Our starting design was a 117-residue nanobody, modelled against the endoribonuclease VapD from Nostocales. It sat against a short helix and neighbouring strands of the target, using all three CDRs and part of its framework.

The target sequence: MYAISFDMDIESLKQSYGDPYNNAYGEIKKVLSSHGFTRQQGSVYFGNESVNAVTCVLAVQDLSRRLPWFPVSVRDIRMLRIEENNDLLPAVQANLPNP

The starting nanobody: QVQLVESGGGLVQAGDSLRLSCAASGRTSSIYELGWFRQAPGKERERVASIETKDDLTDYADSVKGRFTISRDNAKRTLYLQMNTLKPEDTAVYYCAALSLKLELYWGQGTQVTVSS

The predicted pose of the binder on its target:
């Protein structure tokens, strides 16, 4: 499974996108969703089973093409290959006895 | 600096088999992933199959699992797609793709596959 994680430069985003700059994240979500990504937390998006490394690059190129403010405002963006995705919430809630 | 040329497309009947080839030239030693994509008229280009060069790990779209097989021959710099039990829904232009270690994406010109019912 692949994921995309990004970080926006807020000052650049205010200058290039404008206010309220938070609406920019909705536009990013719309583009990434069209490429099979779903937002997990913050600016972390997981690709579905149809997403591979080529699809990640295509999605990022589409962000740059459709959202002219994105290239000047993005501070960091990464493609992550995830071998396992495990839910740790049960561990947070458990009082685990010593064996 | 990678050039890709597909071949092997054509008109076939439902149930037939077809083998696509993709000849790669240029700086092919620095490829991270190879794959096949397809685009039917009026639809978005979609992933069909991929192979990672590090360990030859393959992956397939659900619509082709069990019917299509991706493989490669490093000596010939050739990527293959064996397509068995073809369906009219498989009708599309098929594209070979190569992703370099620098995440540069290269495409072939495409080869038409038409499956009549």
């Amino acid at each position: 499974m692949y994921a995309i994680s990004f970080d926006m430069d807020i000052e650049s985003l205010k200058q290039s996108y404008g206010d309220p700059y938070n609406n920019a994240y909705g536009e990013i979500k719309k583009v990434l969703s069209s490429h099979g990504f779903t937002r997990q937390q913050g600016s972390v998006y997981f690709g579905n089973e149809s997403v591979n490394a080529v699809t990640c690059v295509l999605a990022v190129q589409d962000l740059s093409r459709r959202l002219p403010w994105f290239p000047v405002s993005v501070r960091d963006i990464r493609m992550l290959r995830i071998e396992e995705n495990n839910d740790l919430l049960p561990a947070v809630q458990a009082n685990l006895p010593n064996p | 600096q990678v050039q890709l040329v597909e071949s092997g497309g054509g008109l076939v009947q439902a149930g037939d088999s077809l083998r696509l080839s993709c000849a790669a030239s240029g700086r092919t030693s620095s490829i991270y992933e190879l794959g096949w994509f397809r685009q039917a008229p009026g639809k978005e280009r979609e992933r069909v199959a991929s192979i990672e060069t590090k360990d030859d790990l393959t992956d397939y779209a659900d619509s082709v699992k069990g019917r299509f097989t991706i493989s490669r021959d490093n000596a010939k710099r050739t990527l293959y797609l064996q397509m068995n039990t073809l369906k009219p829904e498989d009708t599309a232009v098929y594209y070979c793709a190569a992703l370099s270690l620098k995440l540069e994406l290269y495409w072939g010109q495409g080869t038409q596959v038409t499956v009549s019912s």

All structures and binding effects here came from evaluating computer-built interfaces, not from measurement. Numbering runs sequentially along each chain, without an antibody scheme.

The binder's F37, L99, L105 and W107 covered the helix around target V54 and L58. Binder E33 and R47 reached the loop just before it, while Y32 and E52 met the strands.

We begin with S50F, in CDR2, where the serine only grazed target N52. Predicted affinity increased sharply, and this mutant became the running best. The phenylalanine packed against target N52 and V54, probably filling space the serine had left empty. Binder E33 traded its hydrogen bond to N52 for one to the V54 backbone, and binder F37 reached target L58.

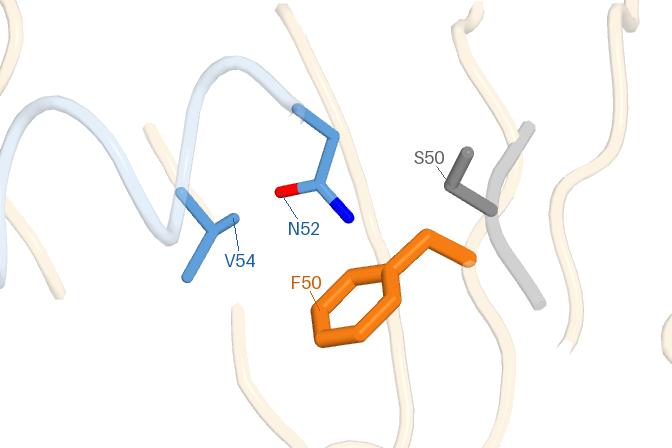
S50F beside target N52 and V54, with the old side chain gray, the new one orange and target residues blue. Here and below, any dashes link polar atoms that lie close in one sampled model; the discussion ignores those that don't recur across predictions.

E33K reversed the charge of that CDR1 glutamate, which lay against target N52 and V54. It ranked far worse, and no reliable pose emerged. Backbone NH groups at the start of a helix welcome a carboxylate, and lysine presumably could not accept their hydrogen bonds.

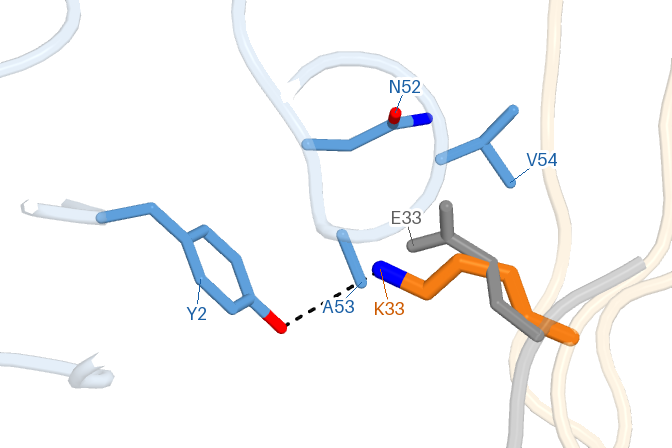
E33K with target Y2, N52, A53 and V54.

In CDR3, L105Y replaced a leucine resting on target V54 and L58. The mutation was predicted to be strongly deleterious, leaving the binder's placement uncertain. A longer, rigid ring with a polar tip may fit poorly against these aliphatic side chains.

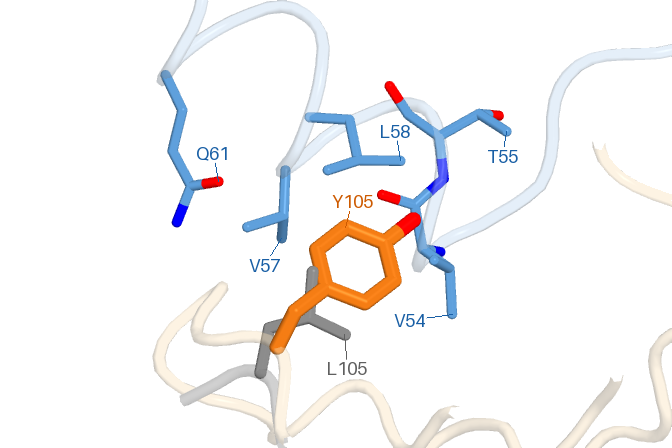
L105Y laid onto the earlier design's pose, with target V54, T55, V57, L58 and Q61.

Back in CDR2, E52H removed a glutamate that hydrogen-bonded to target Y2 and formed a salt bridge with target R81. This was predicted to stabilize the complex, and it joined S50F in the running best. The histidine packed on R81 and binder E33 gained contact with target A53, although binder Y32 lost its bond to Y2. A ring lying against the arginine may have been worth more than the charge pair.

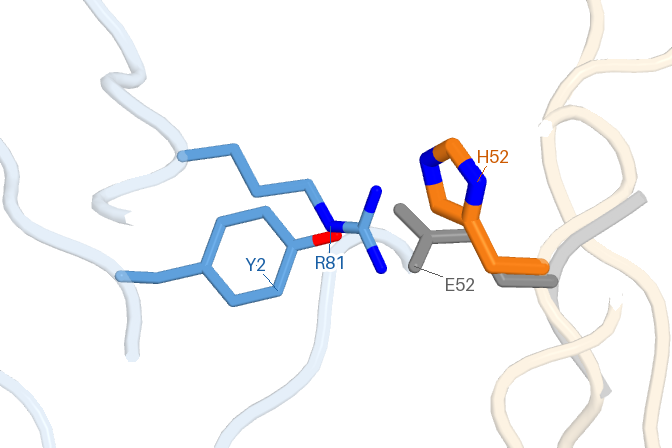
E52H with target Y2 and R81.

L105Y was then tried on this new background, where the leucine still touched target V54 and L58. Predicted affinity fell steeply, again without a dependable pose. The histidine evidently did nothing to make room for tyrosine here.

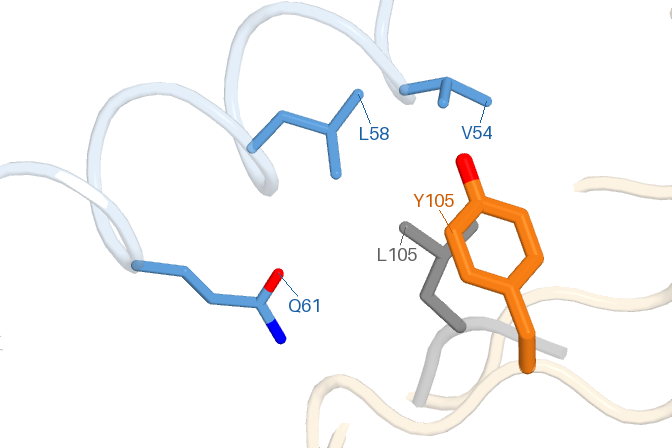
L105Y with target V54, L58 and Q61.

The next mutant combined Y32M, K54R and L57I. The tyrosine had packed on target A53 and M79, the lysine had no lasting contact, and the leucine skimmed target R81. It ranked better, so all three mutations entered the running best. The methionine only brushed A53 and M79, and the arginine and isoleucine brushed R81. Such light contacts don't explain the gain, and no single mutation can take the credit.

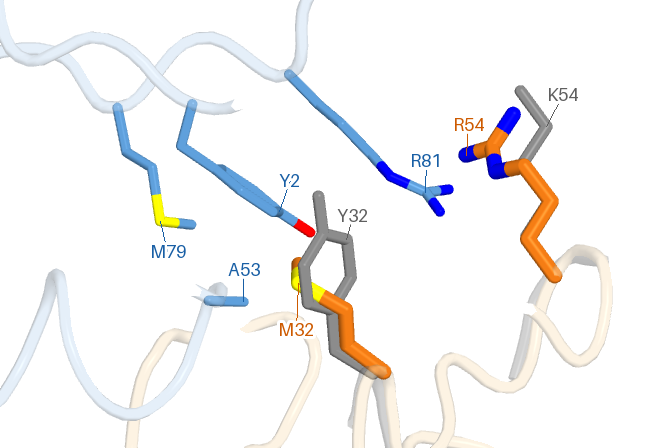
Y32M and K54R with target Y2, A53, M79 and R81.

D55N neutralized a CDR2 aspartate that, in the running best, formed a salt bridge with target R81. The complex was predicted to be greatly destabilized. The asparagine hardly reached R81, and since the two side chains are similar in shape, the missing charge was the likely cause.

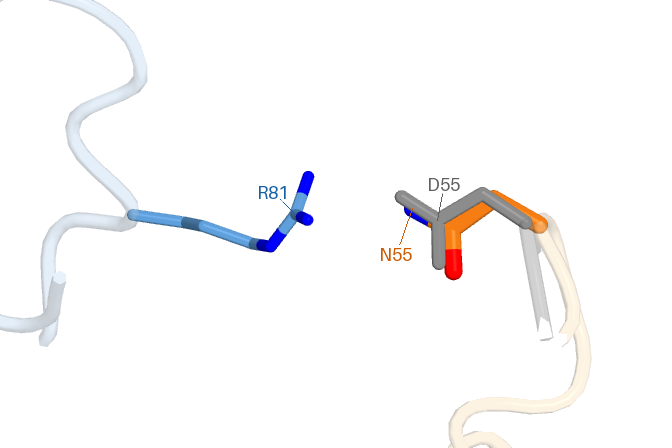
D55N with target R81.

H52Y, I57F and D59G came together. The histidine had been packing on and hydrogen-bonding to target R81, the isoleucine grazed it, and the aspartate packed on and bonded to target N52. This mutant ranked much worse. The tyrosine kept the packing without the bond, the phenylalanine stayed peripheral, and the glycine made no regular contact. Binder E33 and F50 also slipped off target V54, and binder D62 approached the like-charged target E49. Any of these shifts could have contributed.

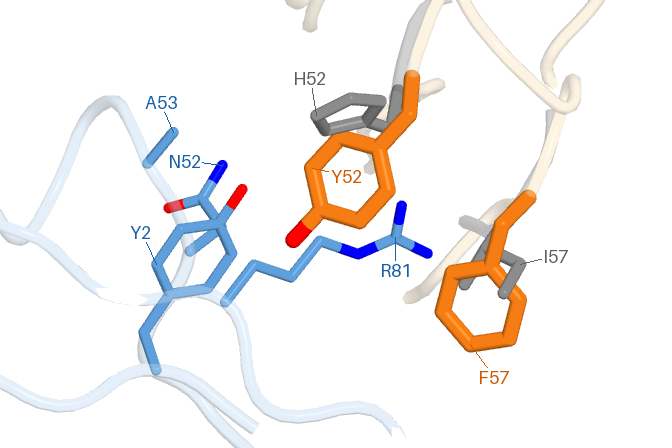
H52Y and I57F with target Y2, N52, A53 and R81.

E33F put an aromatic ring in place of the glutamate, which by now touched target N52, A53 and V54 and bonded to the backbone of the latter two. A large decrease in predicted affinity followed, with no convincing pose. Like lysine, phenylalanine lacks a side-chain acceptor, which suggests that hydrophobic bulk could not replace those bonds.

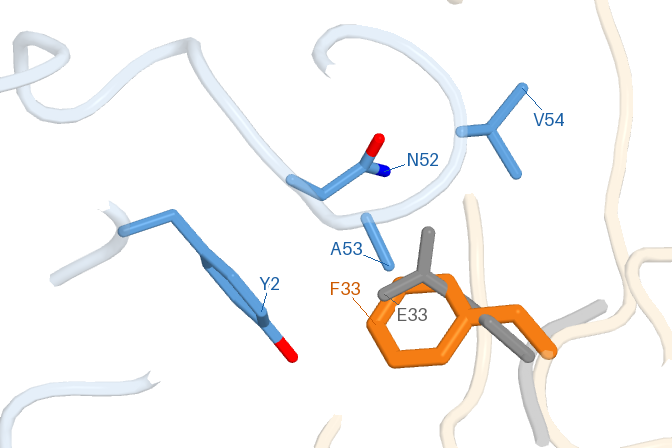
E33F with target Y2, N52, A53 and V54.

F50Y added a hydroxyl to the ring that packed on target N52 and V54. It was predicted to be highly deleterious. The tyrosine lay against target Y2 and N52 instead, while binder E33 stopped packing on V54 and binder F37 left L58. New hydrogen bonds from binder E33 and R47 did not compensate. The hydroxyl probably steered the ring away from its nonpolar site.

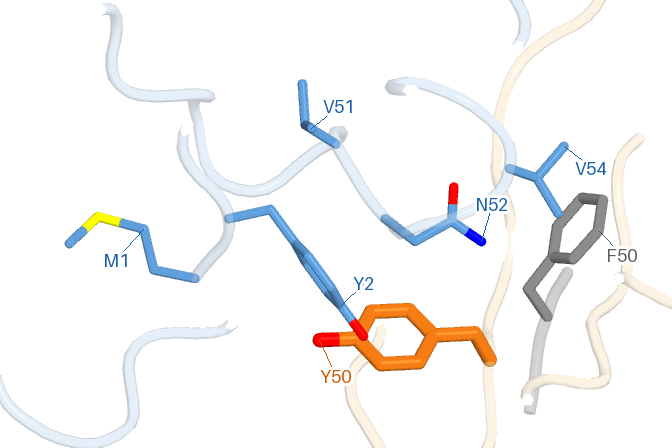
F50Y with target M1, Y2, V51, N52 and V54.

F50R, D59E and L105W together altered residues that had covered target N52, V54 and L58. The mutant ranked far below the running best and had no well-defined pose. A charge beside V54 and a large ring at binder position 105 were both plausible causes, but their effects could not be separated from that of D59E.

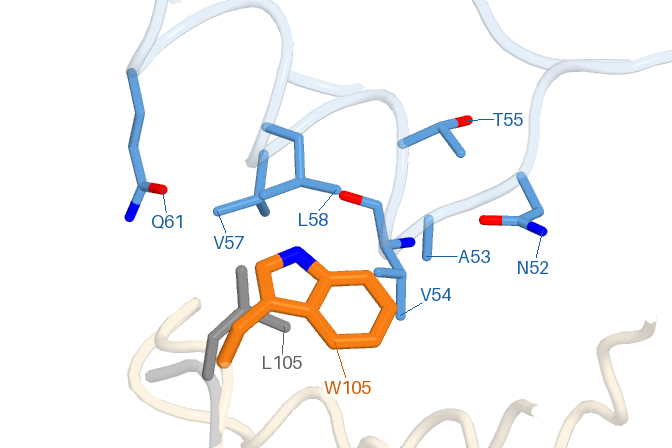
L105W laid onto the earlier design's pose, with target N52, A53, V54, T55, V57, L58 and Q61.

D55E lengthened the aspartate paired with target R81 by one carbon. Predicted affinity dropped substantially. The salt bridge survived, but binder H52 lost its hydrogen bond to R81, and binder E33 and F50 lost packing on target V54 and N52, respectively. Charge alone was apparently not enough, and the extra length may have displaced the neighbours.

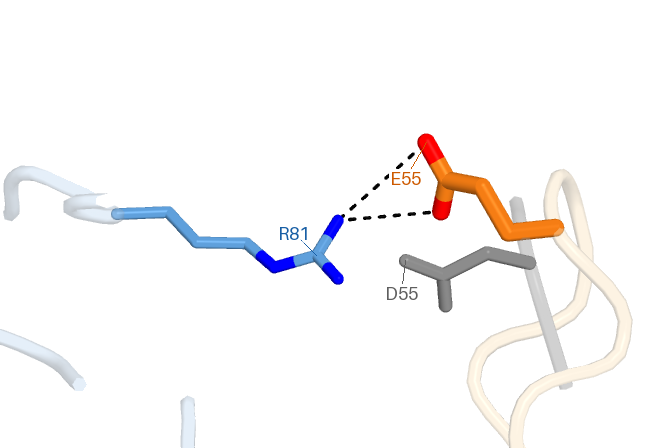
D55E with target R81.

D59T exchanged the CDR2 aspartate that packed on and bonded to target N52. It ranked worse, though the loss was not a large one. Threonine kept both interactions, and binder R47 shifted its packing from target S50 to T55, where it also formed a hydrogen bond. These contacts offer no clear reason for the decline.

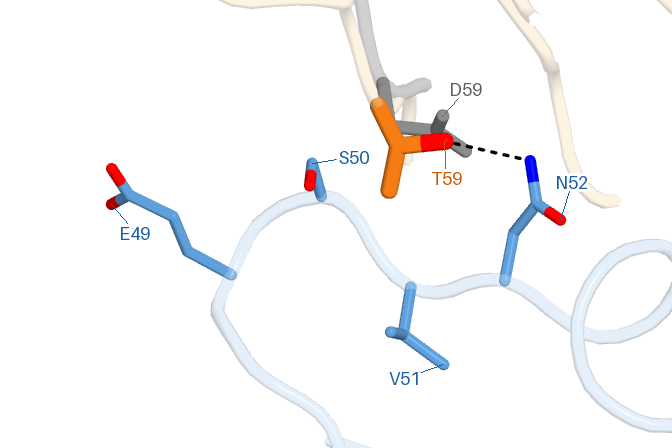
D59T with target E49, S50, V51 and N52.

With D55K, the acidic partner of target R81 became basic. This was predicted to destabilize the complex severely. The lysine found no stable contact, binder H52 lost hold of R81 altogether, and binder E33 stopped packing on target V54. Repulsion probably added to the cost of the missing salt bridge.

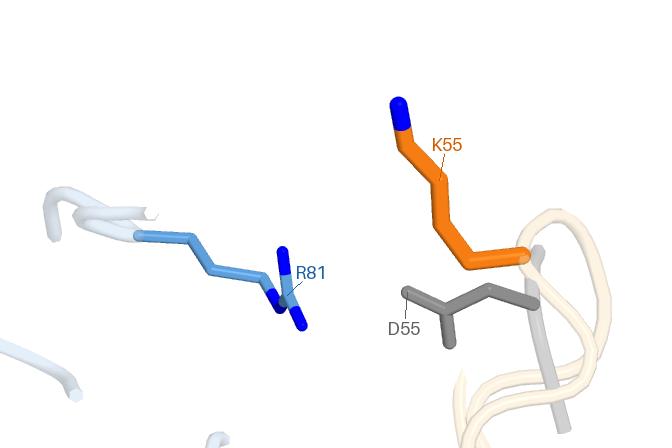
D55K with target R81.

S29D, F50S and H52D changed a serine with no persistent contact, the phenylalanine on target N52 and V54, and the histidine on target R81. Predicted affinity decreased greatly, and the binder could not be placed with confidence. Removing two rings that had each helped earlier seems the likeliest explanation, although the role of S29D is unknown.

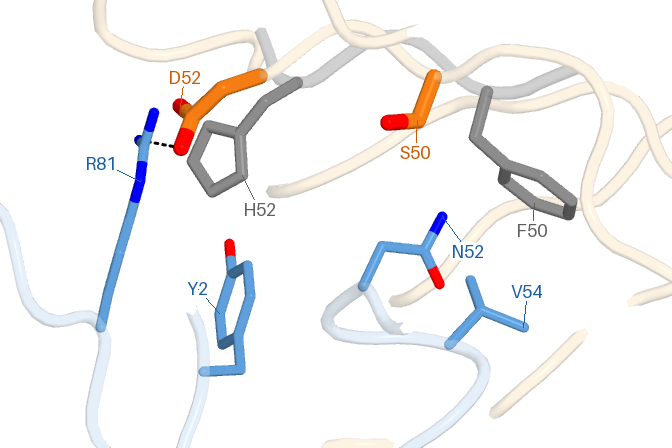
H52D and F50S with target Y2, N52, V54 and R81.

Another mutant carried E33R, D59Y and L103G. The glutamate had bonded to the helix backbone, the aspartate held target N52, and the leucine lightly touched target V57 and M79. The combination was predicted to be very deleterious and gave no trustworthy pose. Losing the glutamate may have been sufficient, given the lysine and phenylalanine results, but the other two mutations could have contributed.

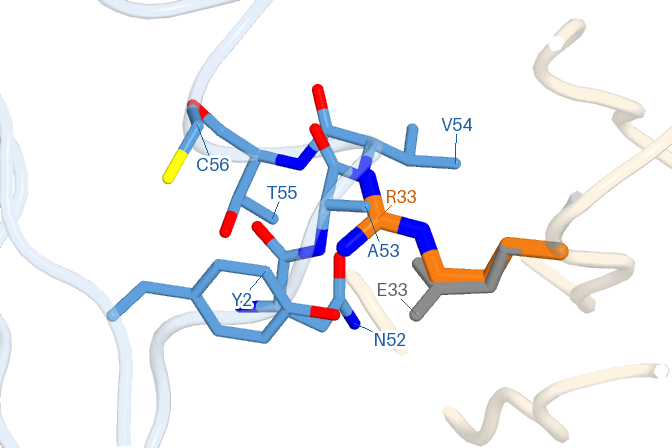
E33R laid onto the earlier design's pose, with target Y2, N52, A53, V54, T55 and C56.

I57Y enlarged a CDR2 side chain that just reached target R81. It ranked much worse. The tyrosine made no closer contact, binder D55 came near the like-charged target E83, binder D59 lost its bond to target N52, and binder E33 its packing on target V54. The ring may have nudged the loop out of position.

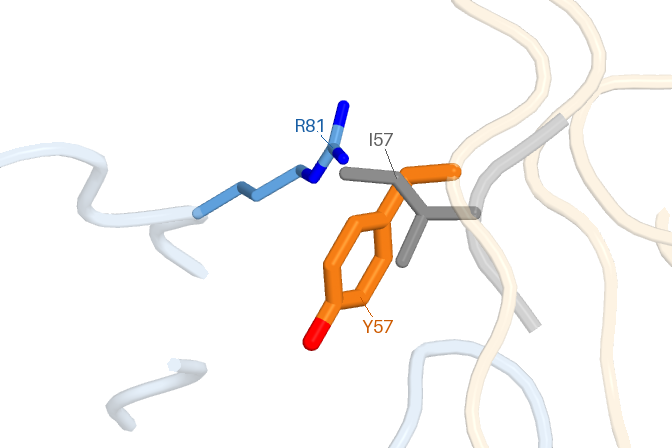
I57Y with target R81.

The best design overall therefore carried Y32M, S50F, E52H, K54R and L57I. It ranked far better than the start, and its interface was predicted with confidence.

Its sequence: QVQLVESGGGLVQAGDSLRLSCAASGRTSSIMELGWFRQAPGKERERVAFIHTRDDITDYADSVKGRFTISRDNAKRTLYLQMNTLKPEDTAVYYCAALSLKLELYWGQGTQVTVSS

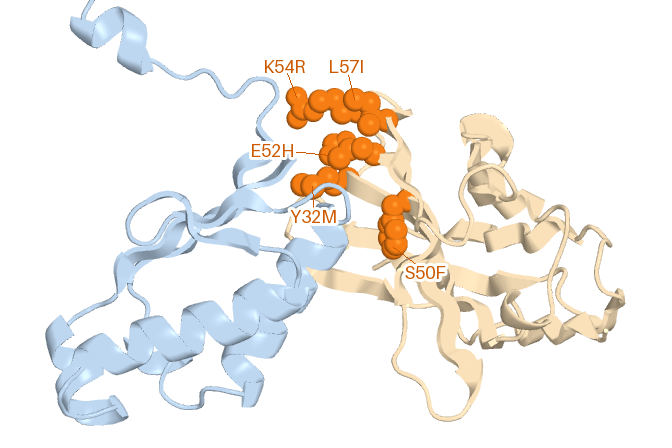
The final complex, with the target pale blue, the binder pale orange and side chains that differ from the start as orange spheres.

So what did this target want? On the helix around target V54, V57 and L58, the predictions favored nonpolar cover from binder F37, F50, L99 and L105, with an unsubstituted phenyl ring at 50 and leucine rather than a large aromatic at 105. At the start of that helix, they favored binder E33 accepting backbone hydrogen bonds, with binder D59 on target N52 and binder R47 on target S50 alongside. Target R81 was best served by histidine at binder position 52 and a short, negatively charged aspartate at 55.

The predictions argued against basic or aromatic residues at binder position 33, a hydroxyl on the ring at 50, altered charge or length at 55, and tyrosine at 57. Even mutations that looked conservative were computed to be costly when neighbouring contacts shifted with them.